# Tuning a nanobody against a Sporomusa CAP domain

The target is a CAP domain-containing protein from Sporomusa, and the binder is a 126-residue nanobody. Every structure and binding outcome here is computed, and only experiments could confirm them.

Target sequence: MNKDRADNGLTALKSNVQLTKLAEDYAQDMIKRGYFSHYNPEGLSPFQRMNNAGITYKTAGENLAINTSVAAAEKAFMNSSGHRANILNSTYTDVGVGVVRSPGGSVYVVQEFISK

Starting nanobody: QVQLVESGGGLVQPGGSLRLSCAASGSISSDNLMGWYRQAPGKQRELVAHILGNGNADYADSVKGRFTISRDNAKNTVYLQMNSLKPEDTAVYYCNEQKATRALRKPDEDEDDTSWGQGTQVTVSS

Predicted complex (target, then binder):
Amino acid sequence: MNKDRADNGLTALKSNVQLTKLAEDYAQDMIKRGYFSHYNPEGLSPFQRMNNAGITYKTAGENLAINTSVAAAEKAFMNSSGHRANILNSTYTDVGVGVVRSPGGSVYVVQEFISK
Amino acid sequence: QVQLVESGGGLVQPGGSLRLSCAASGSISSDNLMGWYRQAPGKQRELVAHILGNGNADYADSVKGRFTISRDNAKNTVYLQMNSLKPEDTAVYYCNEQKATRALRKPDEDEDDTSWGQGTQVTVSS
């Protein structure tokens, strides 16, 4: 992630503990309640979930992946226009990443991005 | 563009079994997530099960141990074996194909669309 930003002349994103917890909790919830979506079963967007957690931001983004391994998920992000748009957003300052493996052996990856 | 056609729905008594099939008209990428969803009257559509190209599968809690999703990549077909059916399993069942990666941004929301079948009715009633 930050390697790709550096290759494109962008500053590194700061690891953010609030965003990391949000990302890990969401990955666990998707596995526990059986869904794969930006919207949880209550219909809350990542932005509403950030607001509920007391996270303030000017702009925000979320990437989601499900794959066989972390390496495969990272490769899929590199080939996705949506992932590239979030990774290469020059306004973002902070990131949190959650990685959780499901009972079925799949890896769920959540990336939360904000600008302050 | 992939077209999805479900089959195998019907009326069954509680405790019975059904096998749903979803045939795709085109090639399905091994990187795509195939799934079964269901929607009961007056409720939101919910995930039942989904499966990656390698066979890794995850299930909703309400169907774990009773339903099995499987995938035949050579036939571009996804199956849902439904055992020990209950009245609460009554719904229209939809096949779904989507990318295994998704992105969303604010203020500009940019979320990829998914492919849905037209659905097959499953009714569990005595």

Numbering runs sequentially along each chain, not by an antibody scheme.

In the starting model, the nanobody's CDR3 loop lies along a target strand. Binder A100, R102, L104 and K106 pair through backbone hydrogen bonds with target I66, L64, E62 and A60, respectively, while the loop's side chains reach neighboring loops and helices. Binder L33, in CDR1, rests on target F36 and I66. Around CDR2, binder H50, N56 and D58 hydrogen-bond to the target stretch from S102 to Y108.

Each step mutates the parent, meaning the best design so far, and is judged against it.

## Step 1: A103K

With A103K, the binder likely ranks alongside its parent. The CDR3 alanine touches target G82 and hydrogen-bonds through its backbone to target H38. Lysine keeps both contacts and adds packing and a backbone hydrogen bond with target H83. There seems to be room for a long, flexible side chain, but no evident reward, so alanine stays.

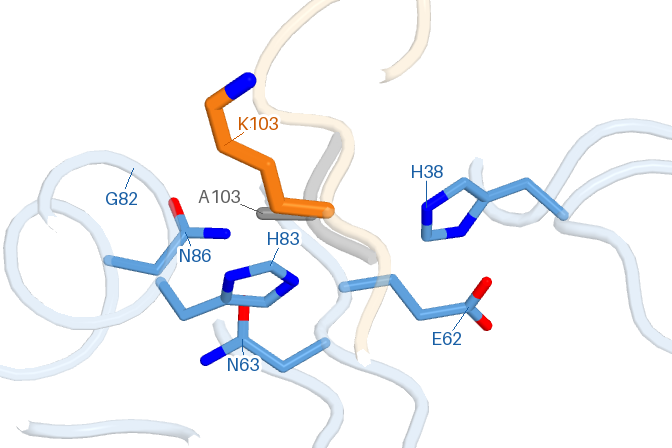
A103K near target H38, G82 and H83, with the old side chain in gray, the new one in orange and target residues in blue. These views use one predicted model apiece and draw its polar contacts as dashes; the text follows the consensus of the predictions, so the two can differ.

## Step 2: N54H

Think of N54H as a neutral mutation for predicted binding. The CDR2 asparagine leans on target T68, whereas histidine finds no lasting contact. That touch apparently contributes little. The parent is unchanged.

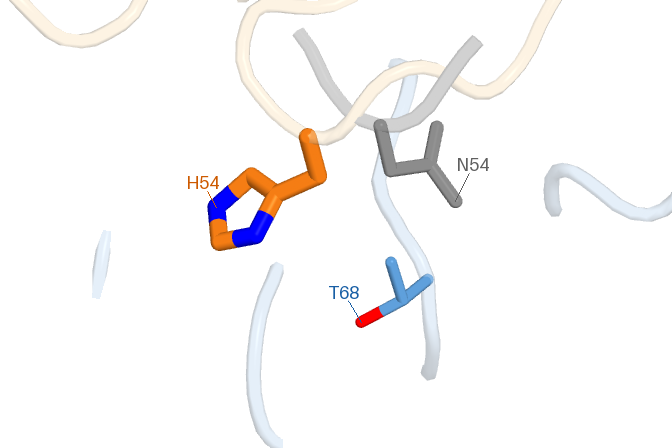
N54H beside target T68.

## Step 3: H50Y

If H50Y is introduced, binding is expected to weaken. Histidine, at the start of CDR2, hydrogen-bonds to target Y108. Tyrosine instead bonds to target S106 and packs against I66, S106 and Y108. Binder D58 gains packing on target G104, but binder L52 and N54 lose their packing on target I66 and T68. The larger ring may displace its neighbors while giving up a well-placed bond. H50 stays.

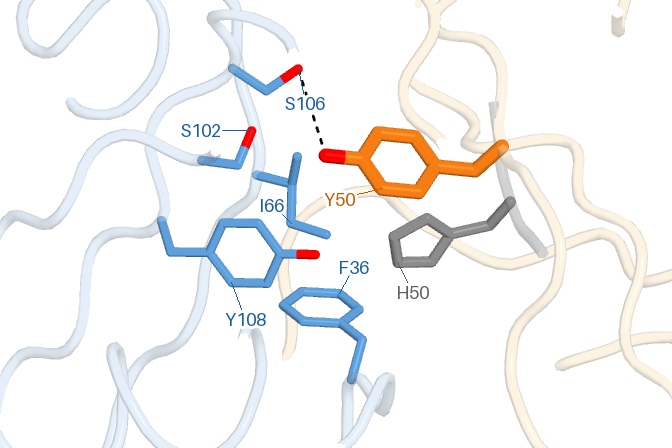
H50Y among target I66, S106 and Y108.

## Step 4: N54L

As for N54L, modelled binding is essentially unaffected. Leucine rests on target T68 just as asparagine does. With an amide, a ring and a hydrocarbon all faring alike, this position appears to have little influence. N54 is retained.

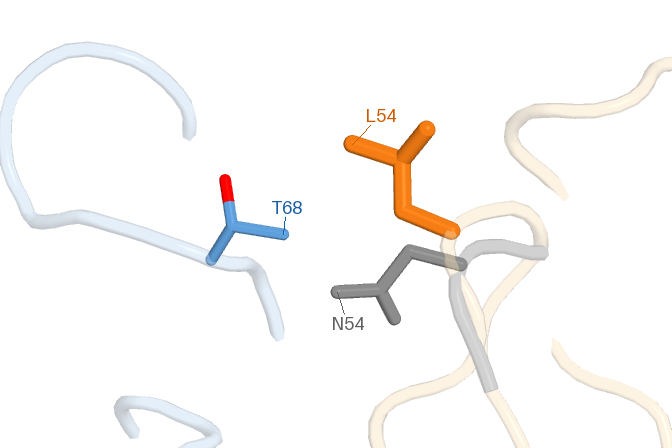
N54L next to target T68.

## Step 5: T101M

For T101M, predicted binding is stronger. In CDR3, threonine contacts target A65 and F77. Methionine keeps F77 and, in this model, trades A65 for A76 and H83, both in target helices. Its longer, flexible, nonpolar side chain probably fills space that a short, branched threonine cannot reach. This design becomes the parent.

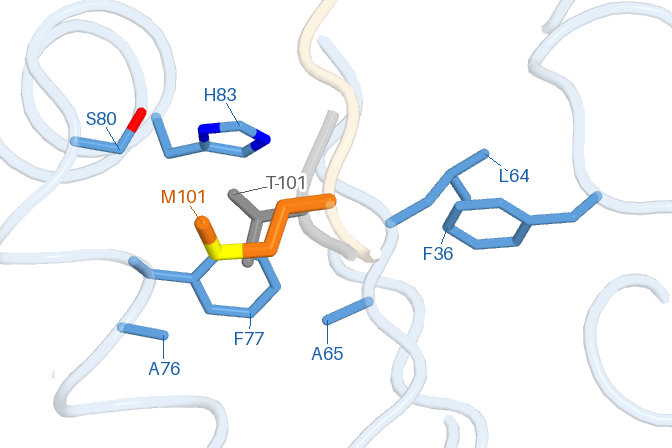
T101M with target A65, A76, F77 and H83.

## Step 6: L33I, Q98I and K99L

Together, L33I, Q98I and K99L decrease the binder's predicted affinity. All three original residues only graze target F36, with L33 also brushing I66. Afterward, binder I33 in CDR1 packs against target I66, N67 and T68. In CDR3, I98 meets target I66, while L99 skims F36 and L64.

The whole binder also shifts. Its framework residue L47 moves from target G34 to F36, its H50 switches its hydrogen bond from target Y108 to S106, and its L52 leaves target I66. The new nonpolar contacts may come at the cost of a less favorable seating, though no single mutation can be blamed. None is kept.

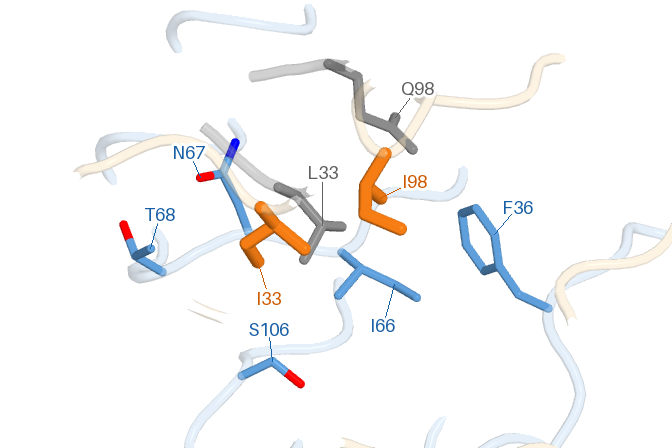
L33I and Q98I near target F36, I66, N67 and T68, with the old binder laid onto the new pose.

## Step 7: D58S

With D58S, the binder likely ranks far below its parent. This CDR2 aspartate hydrogen-bonds to target S102 and the backbone of G104, at a tight turn between strands. Serine merely touches G104. Binder H50 also loses its bond to target Y108, and nearby packing rearranges. A carboxylate can accept hydrogen bonds from several directions, and a short hydroxyl side chain probably cannot span the same partners. D58 stays.

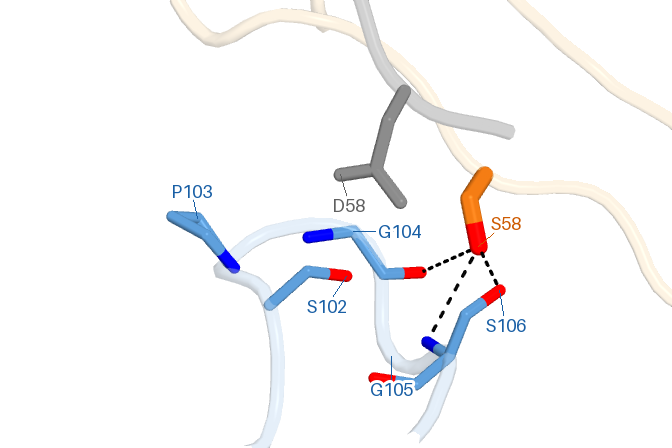
D58S at the target turn from S102 to S106.

## Step 8: D58L

Think of D58L as a large downgrade to predicted binding. Leucine resembles aspartate in shape, but its side chain cannot hydrogen-bond. The links to target S102 and G104 give way to packing on Y108, and binder A100 loses packing on target I66. Shape alone seems insufficient at this polar turn, and the mutation is dropped.

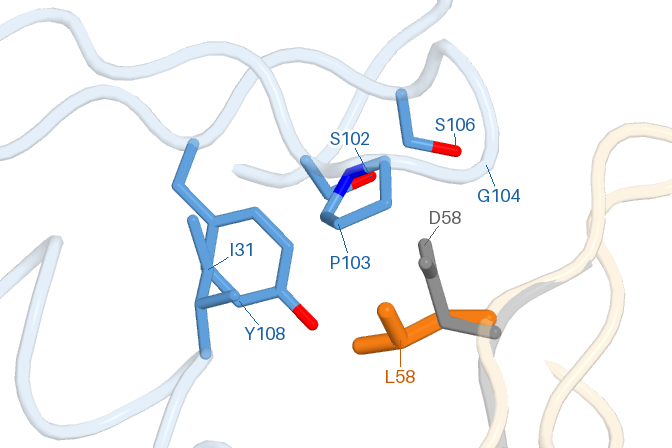
D58L with target S102, G104 and Y108.

## Step 9: L104M

If L104M is introduced, binding is expected to improve. The CDR3 leucine sits against target H38, P46 and F47, and its backbone bonds to H38, E62 and N86. Methionine preserves all of this and also reaches target Y39. An unbranched, sulfur-containing side chain often settles well against aromatic rings, which may explain the gain. M104 joins M101 in the new parent.

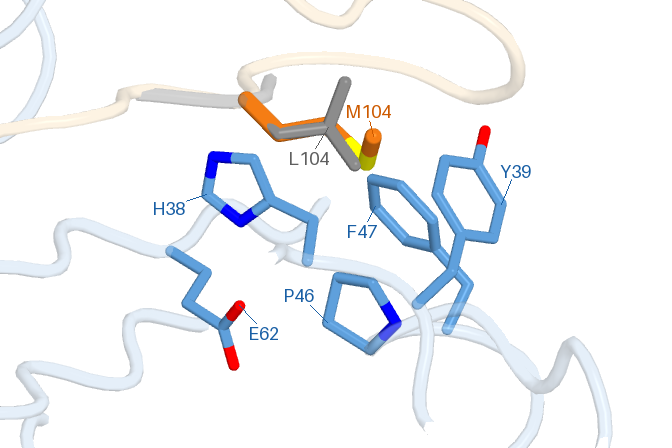
L104M among target H38, Y39, P46 and F47.

## Step 10: N56L, K99P and R102Y

When N56L, K99P and R102Y are combined, modelled binding improves. In CDR2, position 56 gives up hydrogen bonds to target S106 and the G105 backbone, and packs on T68 instead. In CDR3, proline only brushes target F36, as lysine did.

Tyrosine at binder position 102 keeps arginine's packing on target F36, H38 and L64, along with the backbone bonds to L64 and H83. It loses a bond to the F36 backbone but adds contact with S37. Elsewhere, binder Q98 now bonds to that F36 backbone, and binder E111 packs against and bonds to target S37.

Tyrosine may suit this aromatic patch, and proline may stiffen the loop, but their contributions cannot be separated from each other or from leucine's. All three pass into the new parent.

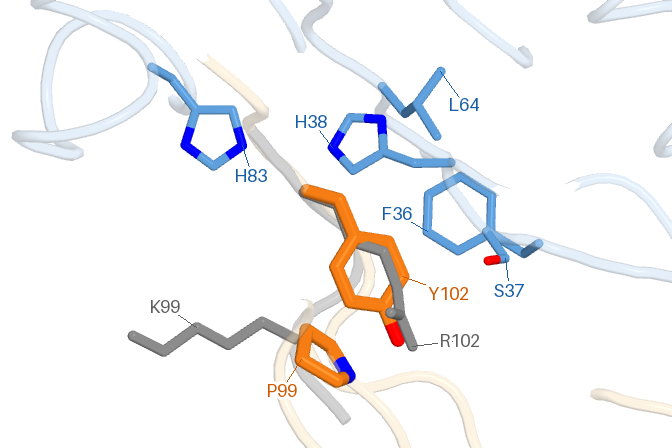
R102Y and K99P near target F36, S37, H38 and L64.

## Step 11: E109T

For E109T, predicted binding is weaker. The CDR3 glutamate only grazes target Y39, and threonine makes no persistent contact. Other binder residues change partners: K106 regains target F47 and A60, but A103 leaves G82, P107 leaves F47, and E111 loses its bond to S37. The glutamate may therefore matter through its effect on loop shape. E109 stays.

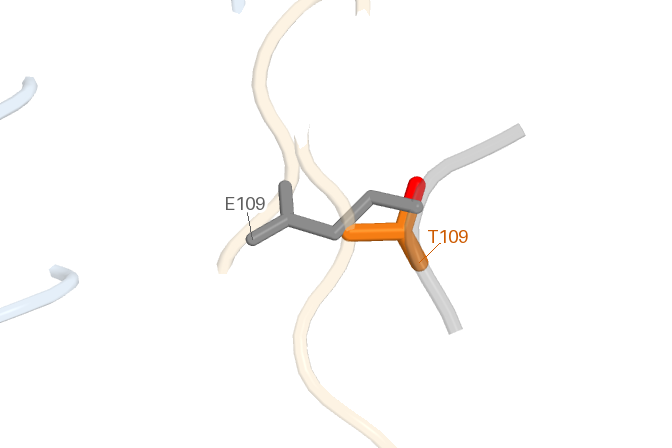
E109T, with no target residue close enough to be drawn.

## Step 12: L56I, Y102F and A103P

As a group, L56I, Y102F and A103P sharply decrease predicted affinity. Isoleucine keeps target T68 and adds G105 and S106. Phenylalanine still packs on target F36 and H38 and gains a backbone bond to H38, but loses packing on S37 and L64. Proline keeps the packing on target G82 and H83 but loses the backbone bond to H83.

Proline lacks a backbone NH and restricts the chain's geometry, making it a plausible suspect within a paired strand. It is not tested alone, however, so the cause remains open. The parent stands.

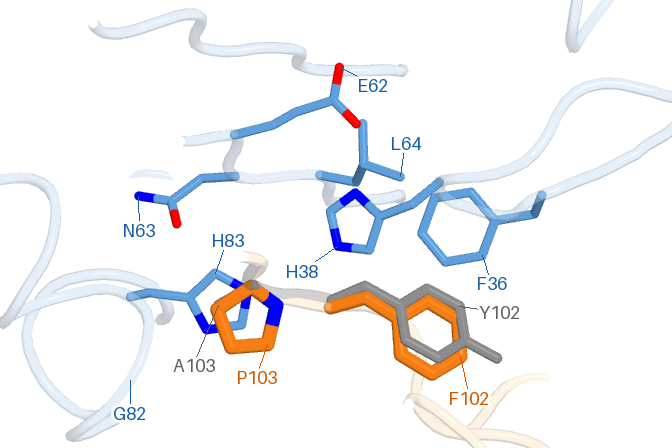
Y102F and A103P with target F36, H38, L64, G82 and H83.

## Step 13: A100S

With A100S, the binder likely ranks below its parent. Both residues pair with the backbone of target I66. Elsewhere, binder R105 gains contact with target N86, while binder E111 loses packing on target H38. These changes do not clearly explain the result, although a hydroxyl may be unwelcome near the nonpolar target F36 and I66. Alanine remains.

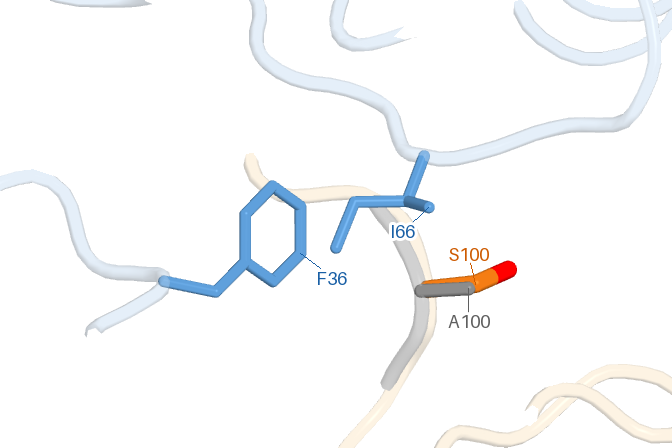
A100S beside target F36 and I66.

## Step 14: D58E, A100S and A103L

Think of D58E, A100S and A103L together as a major downgrade to predicted binding. Glutamate preserves the bonds to target S102 and G104 and adds one to S106. Serine keeps the pairing with target I66. Leucine adds packing on target N86 but loses the backbone bond to H83, and neighboring binder M104 loses its backbone bond to N86.

A100S is unfavorable by itself, but less severely, so the longer glutamate or bulkier leucine probably adds to the cost. All three are discarded.

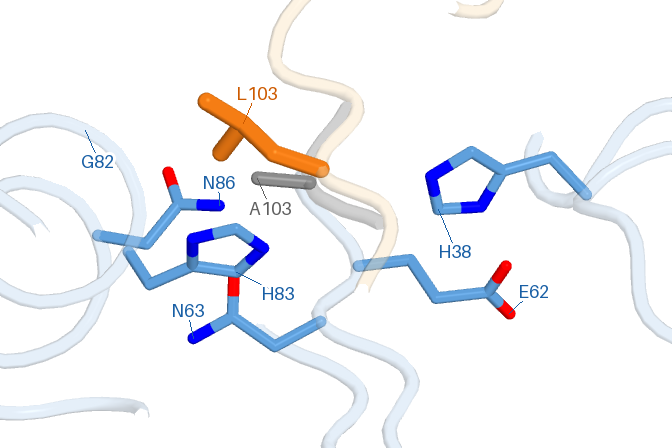
A103L near target H38, G82, H83 and N86.

## Step 15: D58T

If D58T is introduced, binding is expected to weaken greatly. Threonine bonds to target S106 but loses aspartate's bonds to S102 and G104. New packing by binder L56 on target G105 and S106 does not compensate. As with serine, a hydroxyl seems a poor substitute for the carboxylate, so D58 stays.

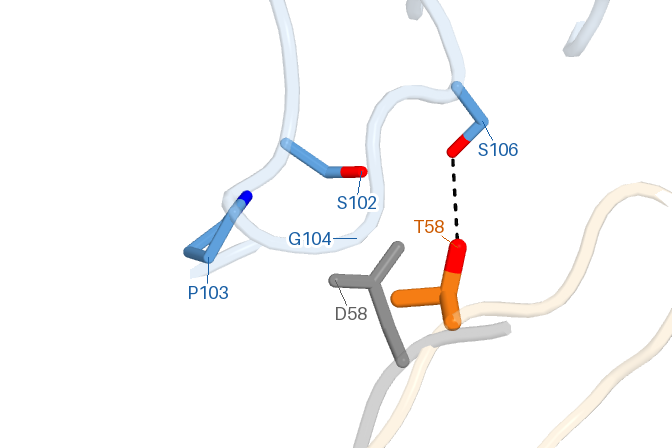
D58T near target S102, G104 and S106.

## Step 16: L33I

With L33I on its own, modelled binding is about the same. Leucine touches target F36, and isoleucine touches both F36 and I66. This tolerance suggests that the loss in step 6 owes more to Q98I, K99L or the combination, although the parent there is different. L33 is retained.

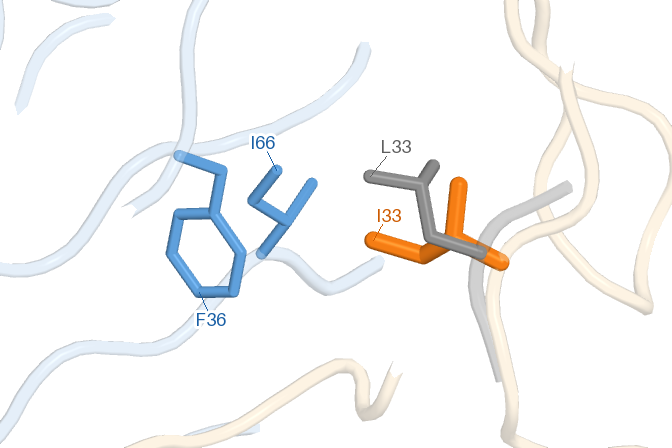
L33I against target F36 and I66.

## Step 17: L56F

For L56F, predicted binding is much weaker. Phenylalanine keeps leucine's contact with target T68 and adds G105. In CDR3, binder A103, P107 and E111 lose the same contacts as in step 11, while K106 again picks up target F47 and A60. The rigid ring may be too bulky beside the target's turn, though the local contacts do not establish that. L56 stays.

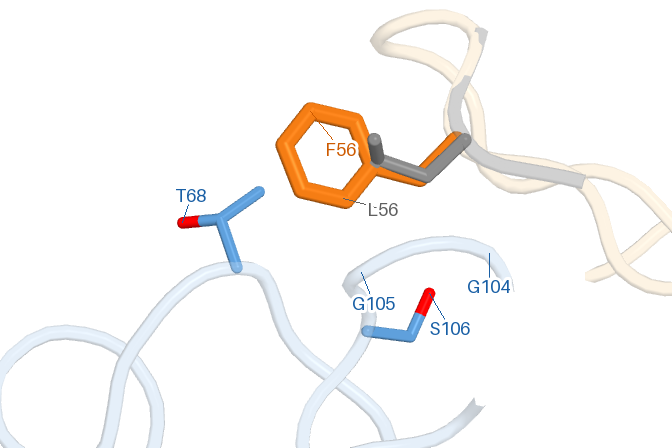
L56F near target T68 and G105.

## The resulting design

The best design comes from step 10 and carries N56L, K99P, T101M, R102Y and L104M. It is predicted to bind far better than the starting nanobody, and its interface is modelled with confidence.

Final nanobody: QVQLVESGGGLVQPGGSLRLSCAASGSISSDNLMGWYRQAPGKQRELVAHILGNGLADYADSVKGRFTISRDNAKNTVYLQMNSLKPEDTAVYYCNEQPAMYAMRKPDEDEDDTSWGQGTQVTVSS

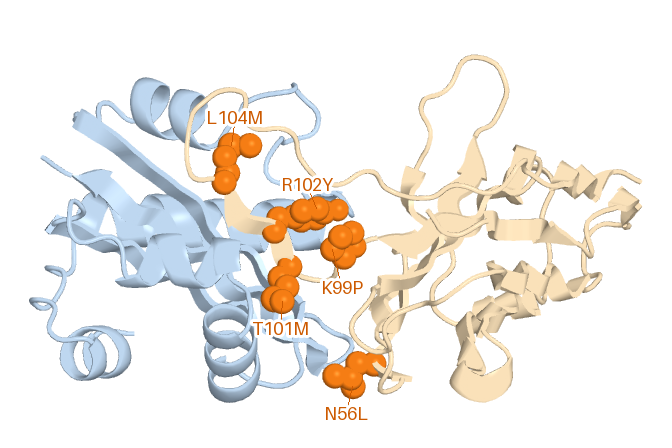
The final complex, with the target in pale blue, the binder in pale orange and side chains that differ from the start as orange spheres.

## What this target wants from a binder

The predictions favor a CDR3 whose backbone pairs with target E62, L64 and I66. Along it, they favor flexible, nonpolar methionines at binder position 101, against target A76, F77 and H83, and at position 104, against target H38, Y39, P46 and F47. Alanine is preferred to serine at binder position 100 and suffices at 103. Tyrosine at 102, proline at 99 and leucine at 56 are supported as a set.

Around CDR2, the models favor precisely placed polar groups: binder D58 bonded to target S102 and G104, and binder H50 bonded to target Y108. Binder position 54 is tolerant, and position 33 accepts leucine or isoleucine.

The predictions argue against serine, threonine or leucine at binder position 58, tyrosine at 50, phenylalanine at 56 and threonine at 109. Glutamate at 58 and proline or leucine at 103 deserve caution, though they appear only in unfavorable combinations. Added contacts alone are a poor guide: the favored designs extend their packing while preserving the strand pairing and the hydrogen bonds of binder H50 and D58.